Designing a minibinder against endoribonuclease YbeY

Target, endoribonuclease YbeY from Anaerolineaceae: MIEIMIPSTFKTKMHEKLFKNRAISAYHYLDLDKNVVTVKICADDEMRSLNKTYRGIDQSTDVLSFNLDFTEPQSDKSYLGDIVISLPTAQIQADEHHQPLENEMIYLLIHGLLHLMGYDHQTVDQEQEMAALQEKIFNQVIEKEHE

Starting binder: MTKEEMEKIGEEAMDELLKRPMTEFTRLRVKRHFEDLKKALKDPEVSDAEKKAYFDEFMKMLEQVARPPKVIN

All structures and effects on binding described here were computed, so they are plausible estimates and not measurements.

Round 1. The changes Y54E/M61F were made in binder helix 3, where the tyrosine had rested against target P73 and Q74, and the methionine against target F70 and P73. Predicted binding was reduced, and the starting design was kept. The glutamate only grazed target Q74, while the phenylalanine reached target F70, E72 and P73. Lost tyrosine packing was a likely cause, though the changes were not tested separately.

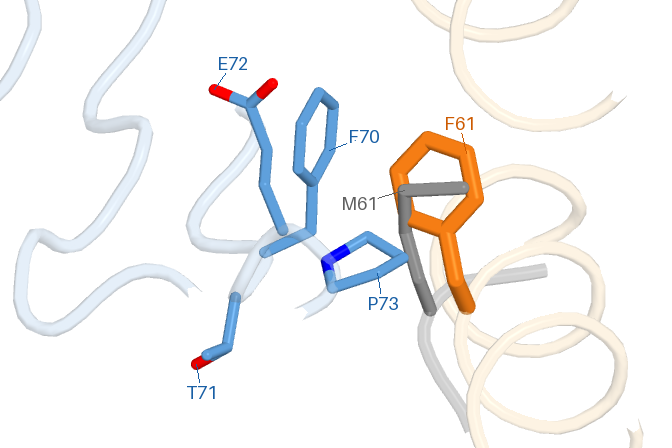
M61F beside target F70, E72 and P73, with the old side chain in gray, the new one in orange and target residues in blue. In every panel, a dashed line is a polar contact in that particular model; the text follows the consensus of the predictions, so the two can differ.

Round 2. Q64N shortened a helix 3 side chain that had touched target F70 and hydrogen-bonded to the backbone of target T71. This was predicted to destabilize the complex greatly, and it was dropped. The binder could not be placed reliably, leaving no contacts to inspect. Asparagine, one carbon shorter, may have been unable to reach the same partners.

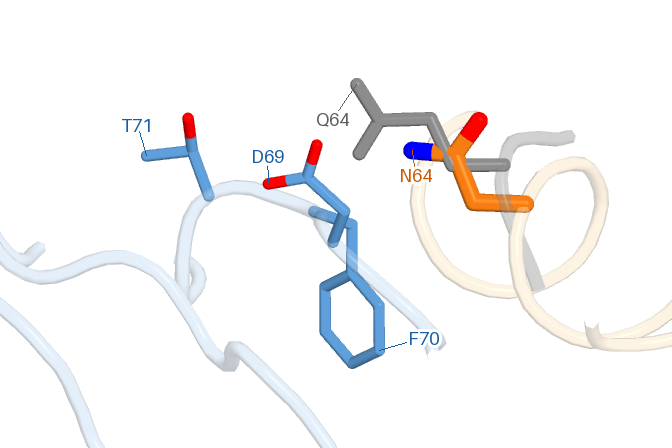
Q64N with target D69, F70 and T71.

Round 3. H33A/M61F/Q64E altered helices 2 and 3. The histidine had hydrogen-bonded to target E72 and touched P73, the methionine had met target F70 and P73, and the glutamine had engaged target F70 and T71. Predicted binding improved, making this the best design so far. The alanine retained only the proline contact, the phenylalanine added target E72, and the glutamate preserved the glutamine's contacts. Binder R29, R32 and F58 also gained contacts with target F70, E72 and P73, respectively. Together, the changes may have let this target loop settle more closely between the helices.

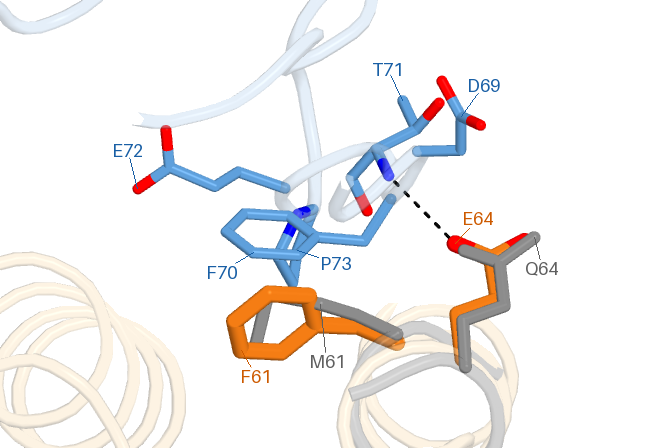
M61F/Q64E along target residues D69 to P73.

Round 4. In M22L/F61I/N73S, the loop methionine had made a backbone hydrogen bond to target Y54, and the phenylalanine had covered target F70, E72 and P73. The terminal asparagine had touched target R55 and hydrogen-bonded to target T61, D62, V63 and H115. Predicted binding was sharply reduced, and the set was discarded. No dependable bound arrangement emerged, so the contacts could not identify a cause.

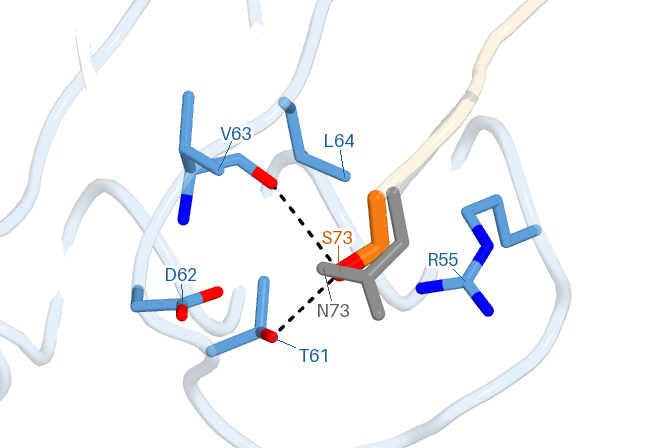
N73S among target R55, T61, D62 and V63.

Round 5. F25Q replaced a helix 2 ring that had lain against target M5, T38, K40 and D82. The change was predicted to stabilize the complex and was carried forward. Glutamine kept those neighbours and added a hydrogen bond to the backbone of target I83. Binder T26 gained one to target D82, although binder E24 lost its salt bridge to target K40. This largely polar patch probably suited a less bulky, less hydrophobic residue.

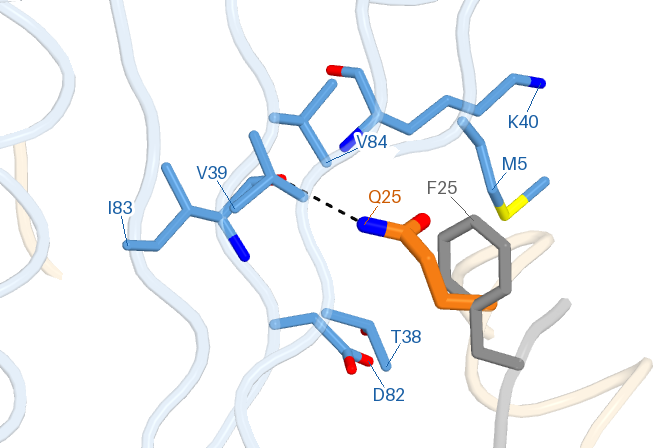
F25Q with target M5, T38, K40, D82 and I83.

Round 6. R29M/P69F changed a helix 2 arginine, which had formed salt bridges with target E3 and E72, and a loop proline nestled against target Y54, F66 and L68. A large reduction in predicted binding followed, and neither change was kept. Methionine touched target F70, E72 and Y79 but could form no salt bridges, and phenylalanine lacked the contact with target F66. Lost charge pairing, a poorer loop fit or both may have been responsible.

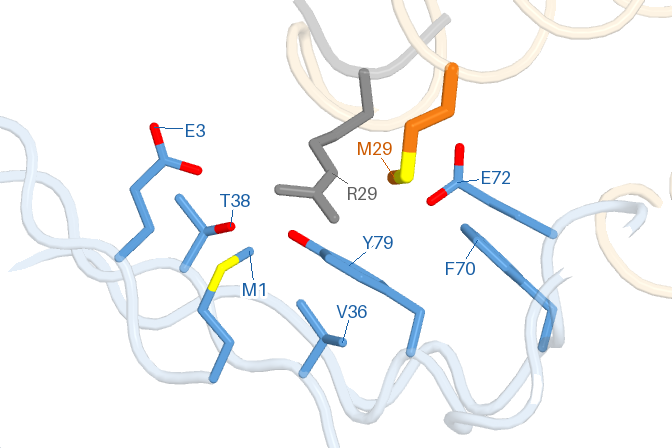
R29M near target E3, F70, E72 and Y79.

Round 7. Q25P/I72N replaced the glutamine at the target M5, T38, K40 and D82 patch, along with a strand isoleucine that had touched target H115 and paired backbones with target S65. Predicted binding improved, and this became the best design so far. Both new residues kept those contacts, although the hydrogen bond to target I83 disappeared. The contacts did not explain the gain. Proline often suits the first turn of a helix and may have steadied helix 2, but its effect was not isolated.

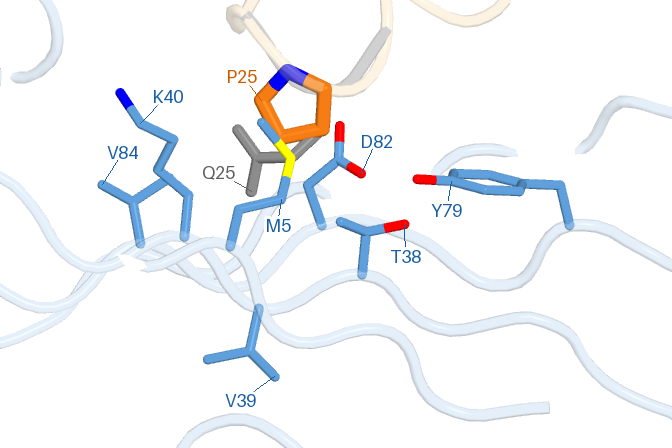
Q25P with target M5, T38, K40 and D82.

Round 8. M14K placed a charge in helix 1, at a position with no persistent target contact. Predicted binding was essentially unchanged, and methionine was retained. Lysine found no lasting partner either, presumably because the position lay outside the interface.

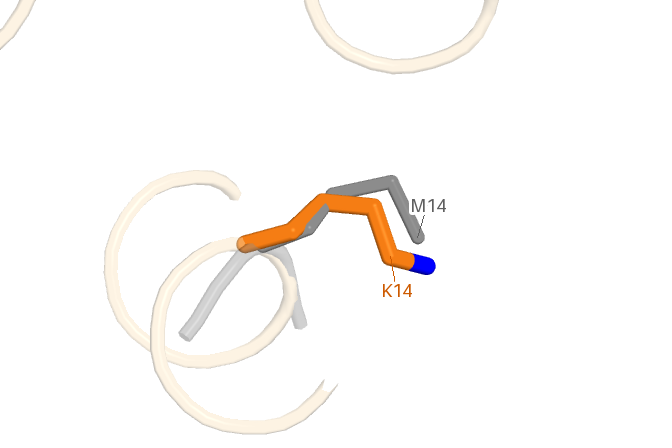
M14K, with no target residue near enough to be drawn.

Round 9. V71N exchanged a strand valine that had sat against target Y54, R55 and F66. It was predicted to destabilize the complex and was rejected. Asparagine lost that packing and made a backbone hydrogen bond with target N67. Binder K70 gained a salt bridge to target D69, but binder N72 lost target S65 and H115, and binder N73 lost target T61. A nonpolar side chain here probably helped to position the whole tail.

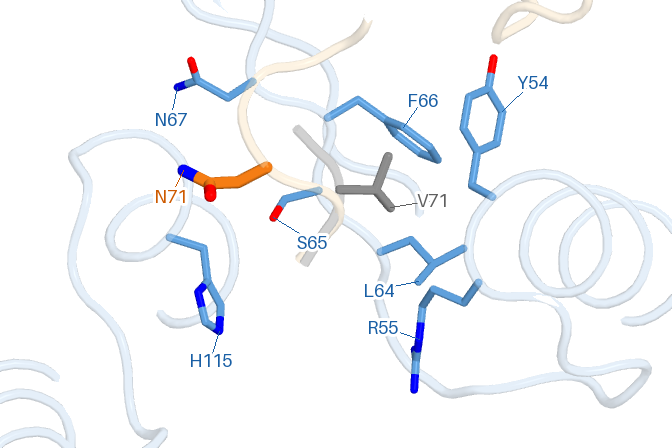
V71N with target Y54, R55, F66 and N67.

Round 10. P25K/E64G/N73S involved three sites. The proline had contacted target M5, T38, K40 and D82, the glutamate target F70 and T71, and the asparagine target R55, T61, V63, H111 and H115. Predicted binding was greatly reduced, so the round 7 design stood. Lysine paired with target E3 but left K40 and D82, glycine lost the bond to target T71, and serine kept the hydrogen bonds but lost target R55. Any of these losses could have mattered, as could glycine's tendency to loosen helices.

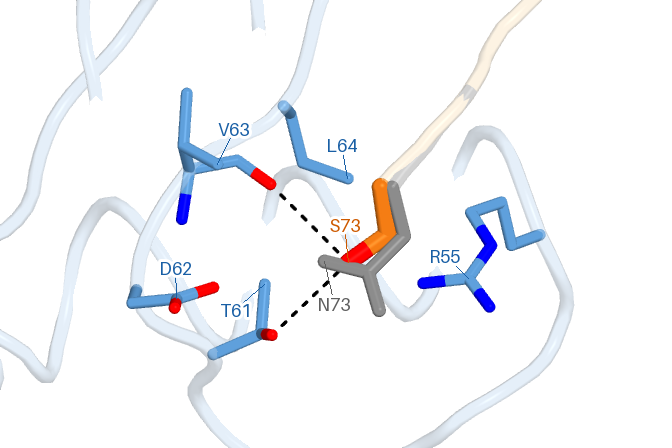
N73S beside target R55, T61 and V63.

Round 11. E24A/V71F/N72K replaced a helix 2 glutamate paired with target K40, the valine against target Y54, R55 and F66, and the asparagine beside target S65 and H115. The combination reduced predicted binding and was set aside. Alanine gave up the salt bridge, phenylalanine kept the valine's partners, and lysine added a salt bridge to target D120. That new pair apparently could not offset the lost one, or perhaps the bulk of the ring.

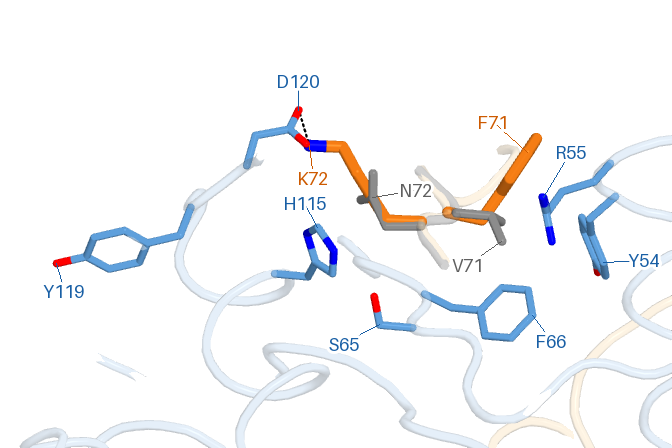
V71F/N72K with target Y54, R55, F66, H115 and D120.

Round 12. E64Q restored the original residue where glutamate had touched target F70 and bonded to the backbone of target T71. Predicted binding stayed about the same, and glutamate remained. Glutamine made the same contacts, suggesting that reach mattered more than charge here. By inference, the gain in round 3 owed more to H33A, M61F or both.

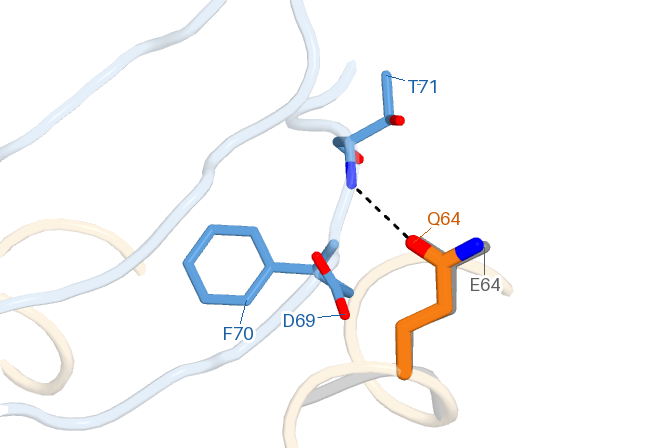
E64Q beside target D69, F70 and T71.

Round 13. E57Y replaced a helix 3 glutamate that had leaned on target P73 and hydrogen-bonded to both the backbone and side chain of target Q74. Predicted binding was reduced, and the change was dropped. Tyrosine lost those bonds and only brushed target P73, which also slipped away from binder Y54 and F58. The ring probably could not reproduce the glutamate's bonding geometry.

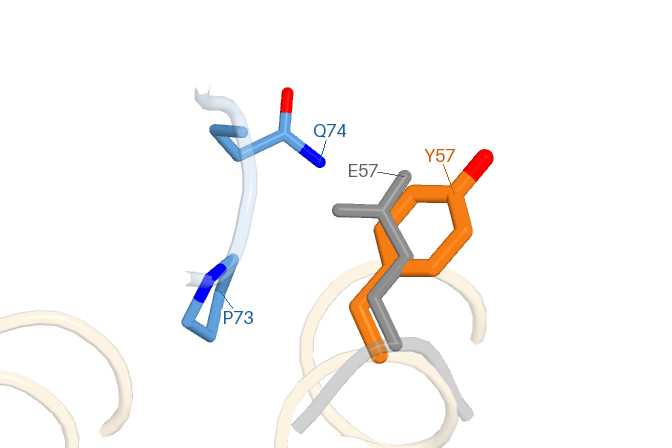
E57Y with target P73 and Q74.

Round 14. R67Q altered a loop arginine that had hydrogen-bonded to the backbone of target D69. There was no appreciable shift in predicted binding, and arginine stayed. Glutamine made no regular contact with the target, so the original bond seemed to contribute little.

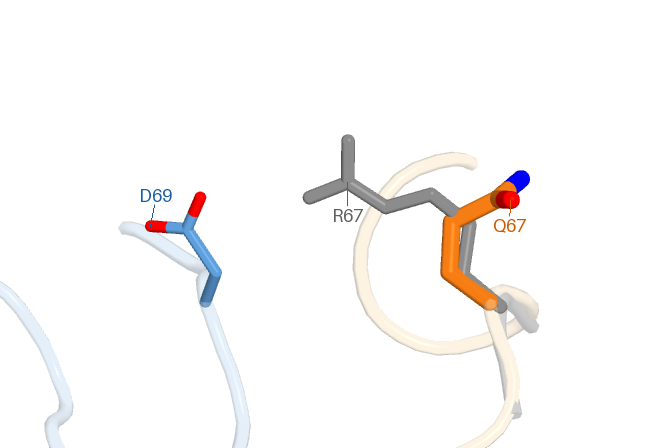
R67Q near target D69.

Round 15. E57Q removed the charge from the glutamate facing target P73 and Q74. Predicted binding was about level with the best design so far, which was retained. Glutamine preserved the packing and the hydrogen bonds. Read alongside round 13, this suggested that shape and hydrogen bonding counted for more than negative charge.

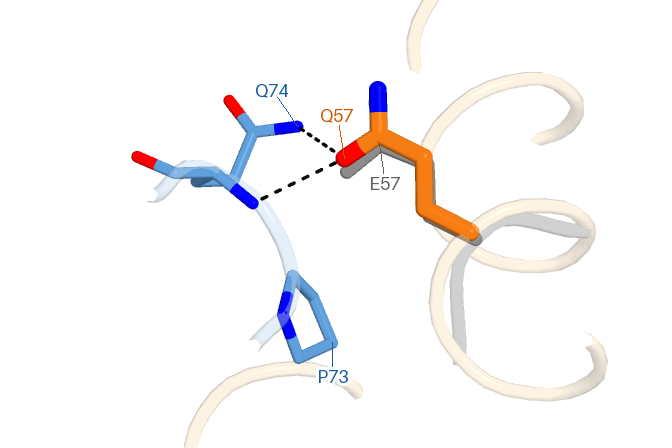
E57Q beside target P73 and Q74.

Round 16. E57L/R67H/P69L replaced the glutamate at target P73 and Q74, the arginine bonded to target D69, and the proline against target Y54, F66 and L68. The set was predicted to destabilize the complex strongly and was discarded. Binder L57 and H67 lost their predecessors' hydrogen bonds, and binder L69 missed target F66. Since the arginine had seemed dispensable in round 14, the leucines were the likelier causes.

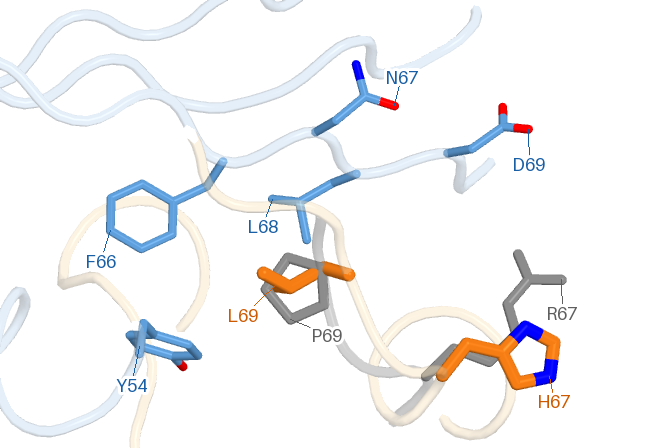
R67H/P69L with target Y54, F66, L68 and D69.

Round 17. L28V shortened a helix 2 residue that had only skimmed target M5. It left predicted binding effectively unchanged and was not adopted. Valine made similarly slight contact, as might be expected at the rim of an interface. A salt bridge appeared between binder R32 and target E3 without evident benefit.

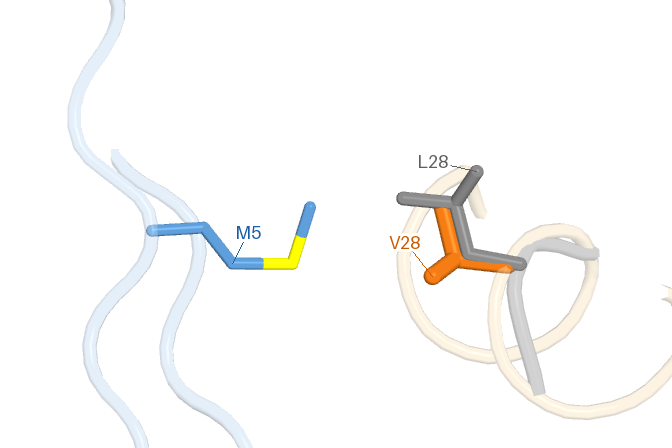
L28V near target M5.

Round 18. T26W/R29W put two large rings on helix 2. The threonine had hydrogen-bonded to target D82, and the arginine had paired with target E3 and E72 while touching Y79. Predicted binding was reduced, and both changes were dropped. Binder W26 reached target L68 and binder W29 met target F70, E72 and Y79, but the polar bonds vanished, and binder A33, Y54 and F58 lost target P73. The added nonpolar surface apparently did not make up for those losses.

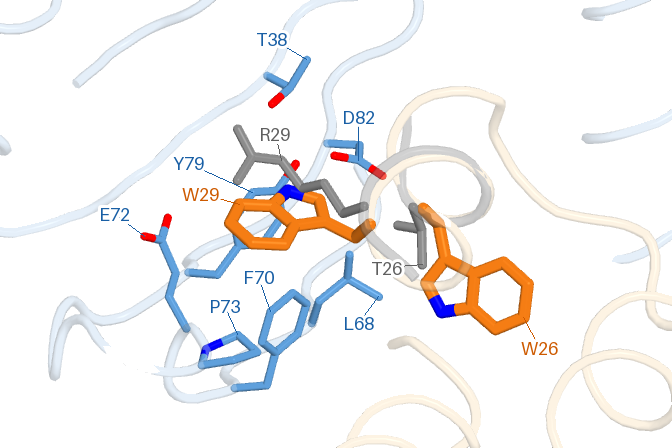
T26W/R29W among target L68, F70, E72, Y79 and D82.

Round 19. F61H/E64H/K70N changed the phenylalanine over target F70, E72 and P73, the glutamate at target F70 and T71, and a strand lysine whose backbone had paired with target N67. The changes were predicted to destabilize the complex and were not kept. Binder H61 and N70 preserved the earlier contacts, but binder H64 lost the bond to target T71 and scarcely reached F70. That loss was a plausible cause, although the more polar ring at binder position 61 may have contributed.

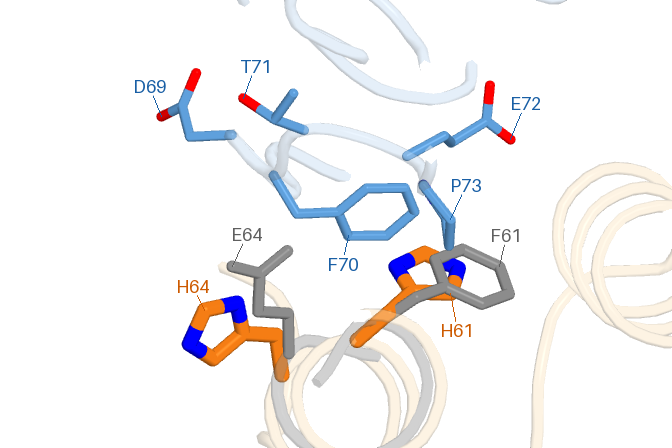
F61H/E64H along target residues D69 to P73.

The best design overall came from round 7. It carried F25P/H33A/M61F/Q64E/I72N relative to the start, and its predicted binding was greatly improved, with a confidently modelled interface.

Final binder: MTKEEMEKIGEEAMDELLKRPMTEPTRLRVKRAFEDLKKALKDPEVSDAEKKAYFDEFMKFLEEVARPPKVNN

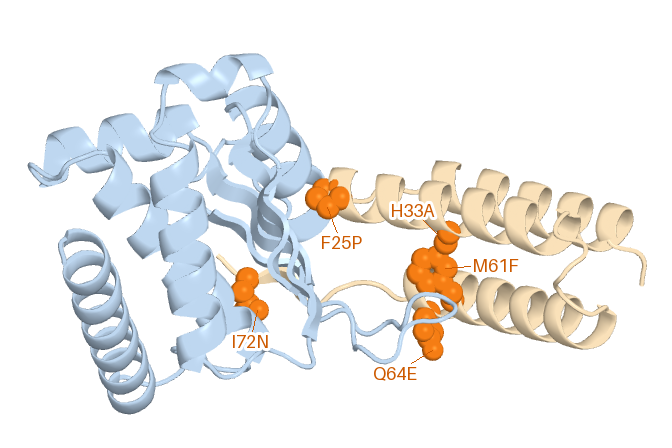
The whole final complex, with the target in pale blue, the binder in pale orange and side chains that differ from the start as orange spheres.

The predictions favored a binder that held three parts of YbeY. At the target loop from F70 to Q74, they favored aromatic packing from binder Y54, F58 and F61, together with a small residue at position 33, although these contributions were not separated. Binder positions 57 and 64 did best with glutamate or glutamine, which could both touch the loop and hydrogen-bond to its backbone. Designs with shorter, aromatic or purely nonpolar residues there fared worse.

On the target strands bearing E3, M5, T38, K40 and D82, the predictions favored glutamine over phenylalanine at binder position 25, and proline did better still when accompanied by I72N. Around it, they favored keeping binder E24 opposite target K40, binder T26 bonded to target D82, and a positive R29 between target E3 and E72. Combinations that traded these polar partners for nonpolar residues reduced predicted binding.

Along target S65 to L68 and the neighbouring Y54, the predictions favored a binder tail held by backbone pairing at positions 70 and 72, with proline at 69, a compact nonpolar valine at 71 and asparagine at 73. Only the valine was tested alone, but every design that enlarged binder P69 or shortened binder N73 fared far worse. Binder positions 14, 28 and 67 tolerated the single changes tried. Overall, the predictions favored side chains of suitable reach and polarity, and argued against adding bulk or a new salt bridge at the expense of existing contacts.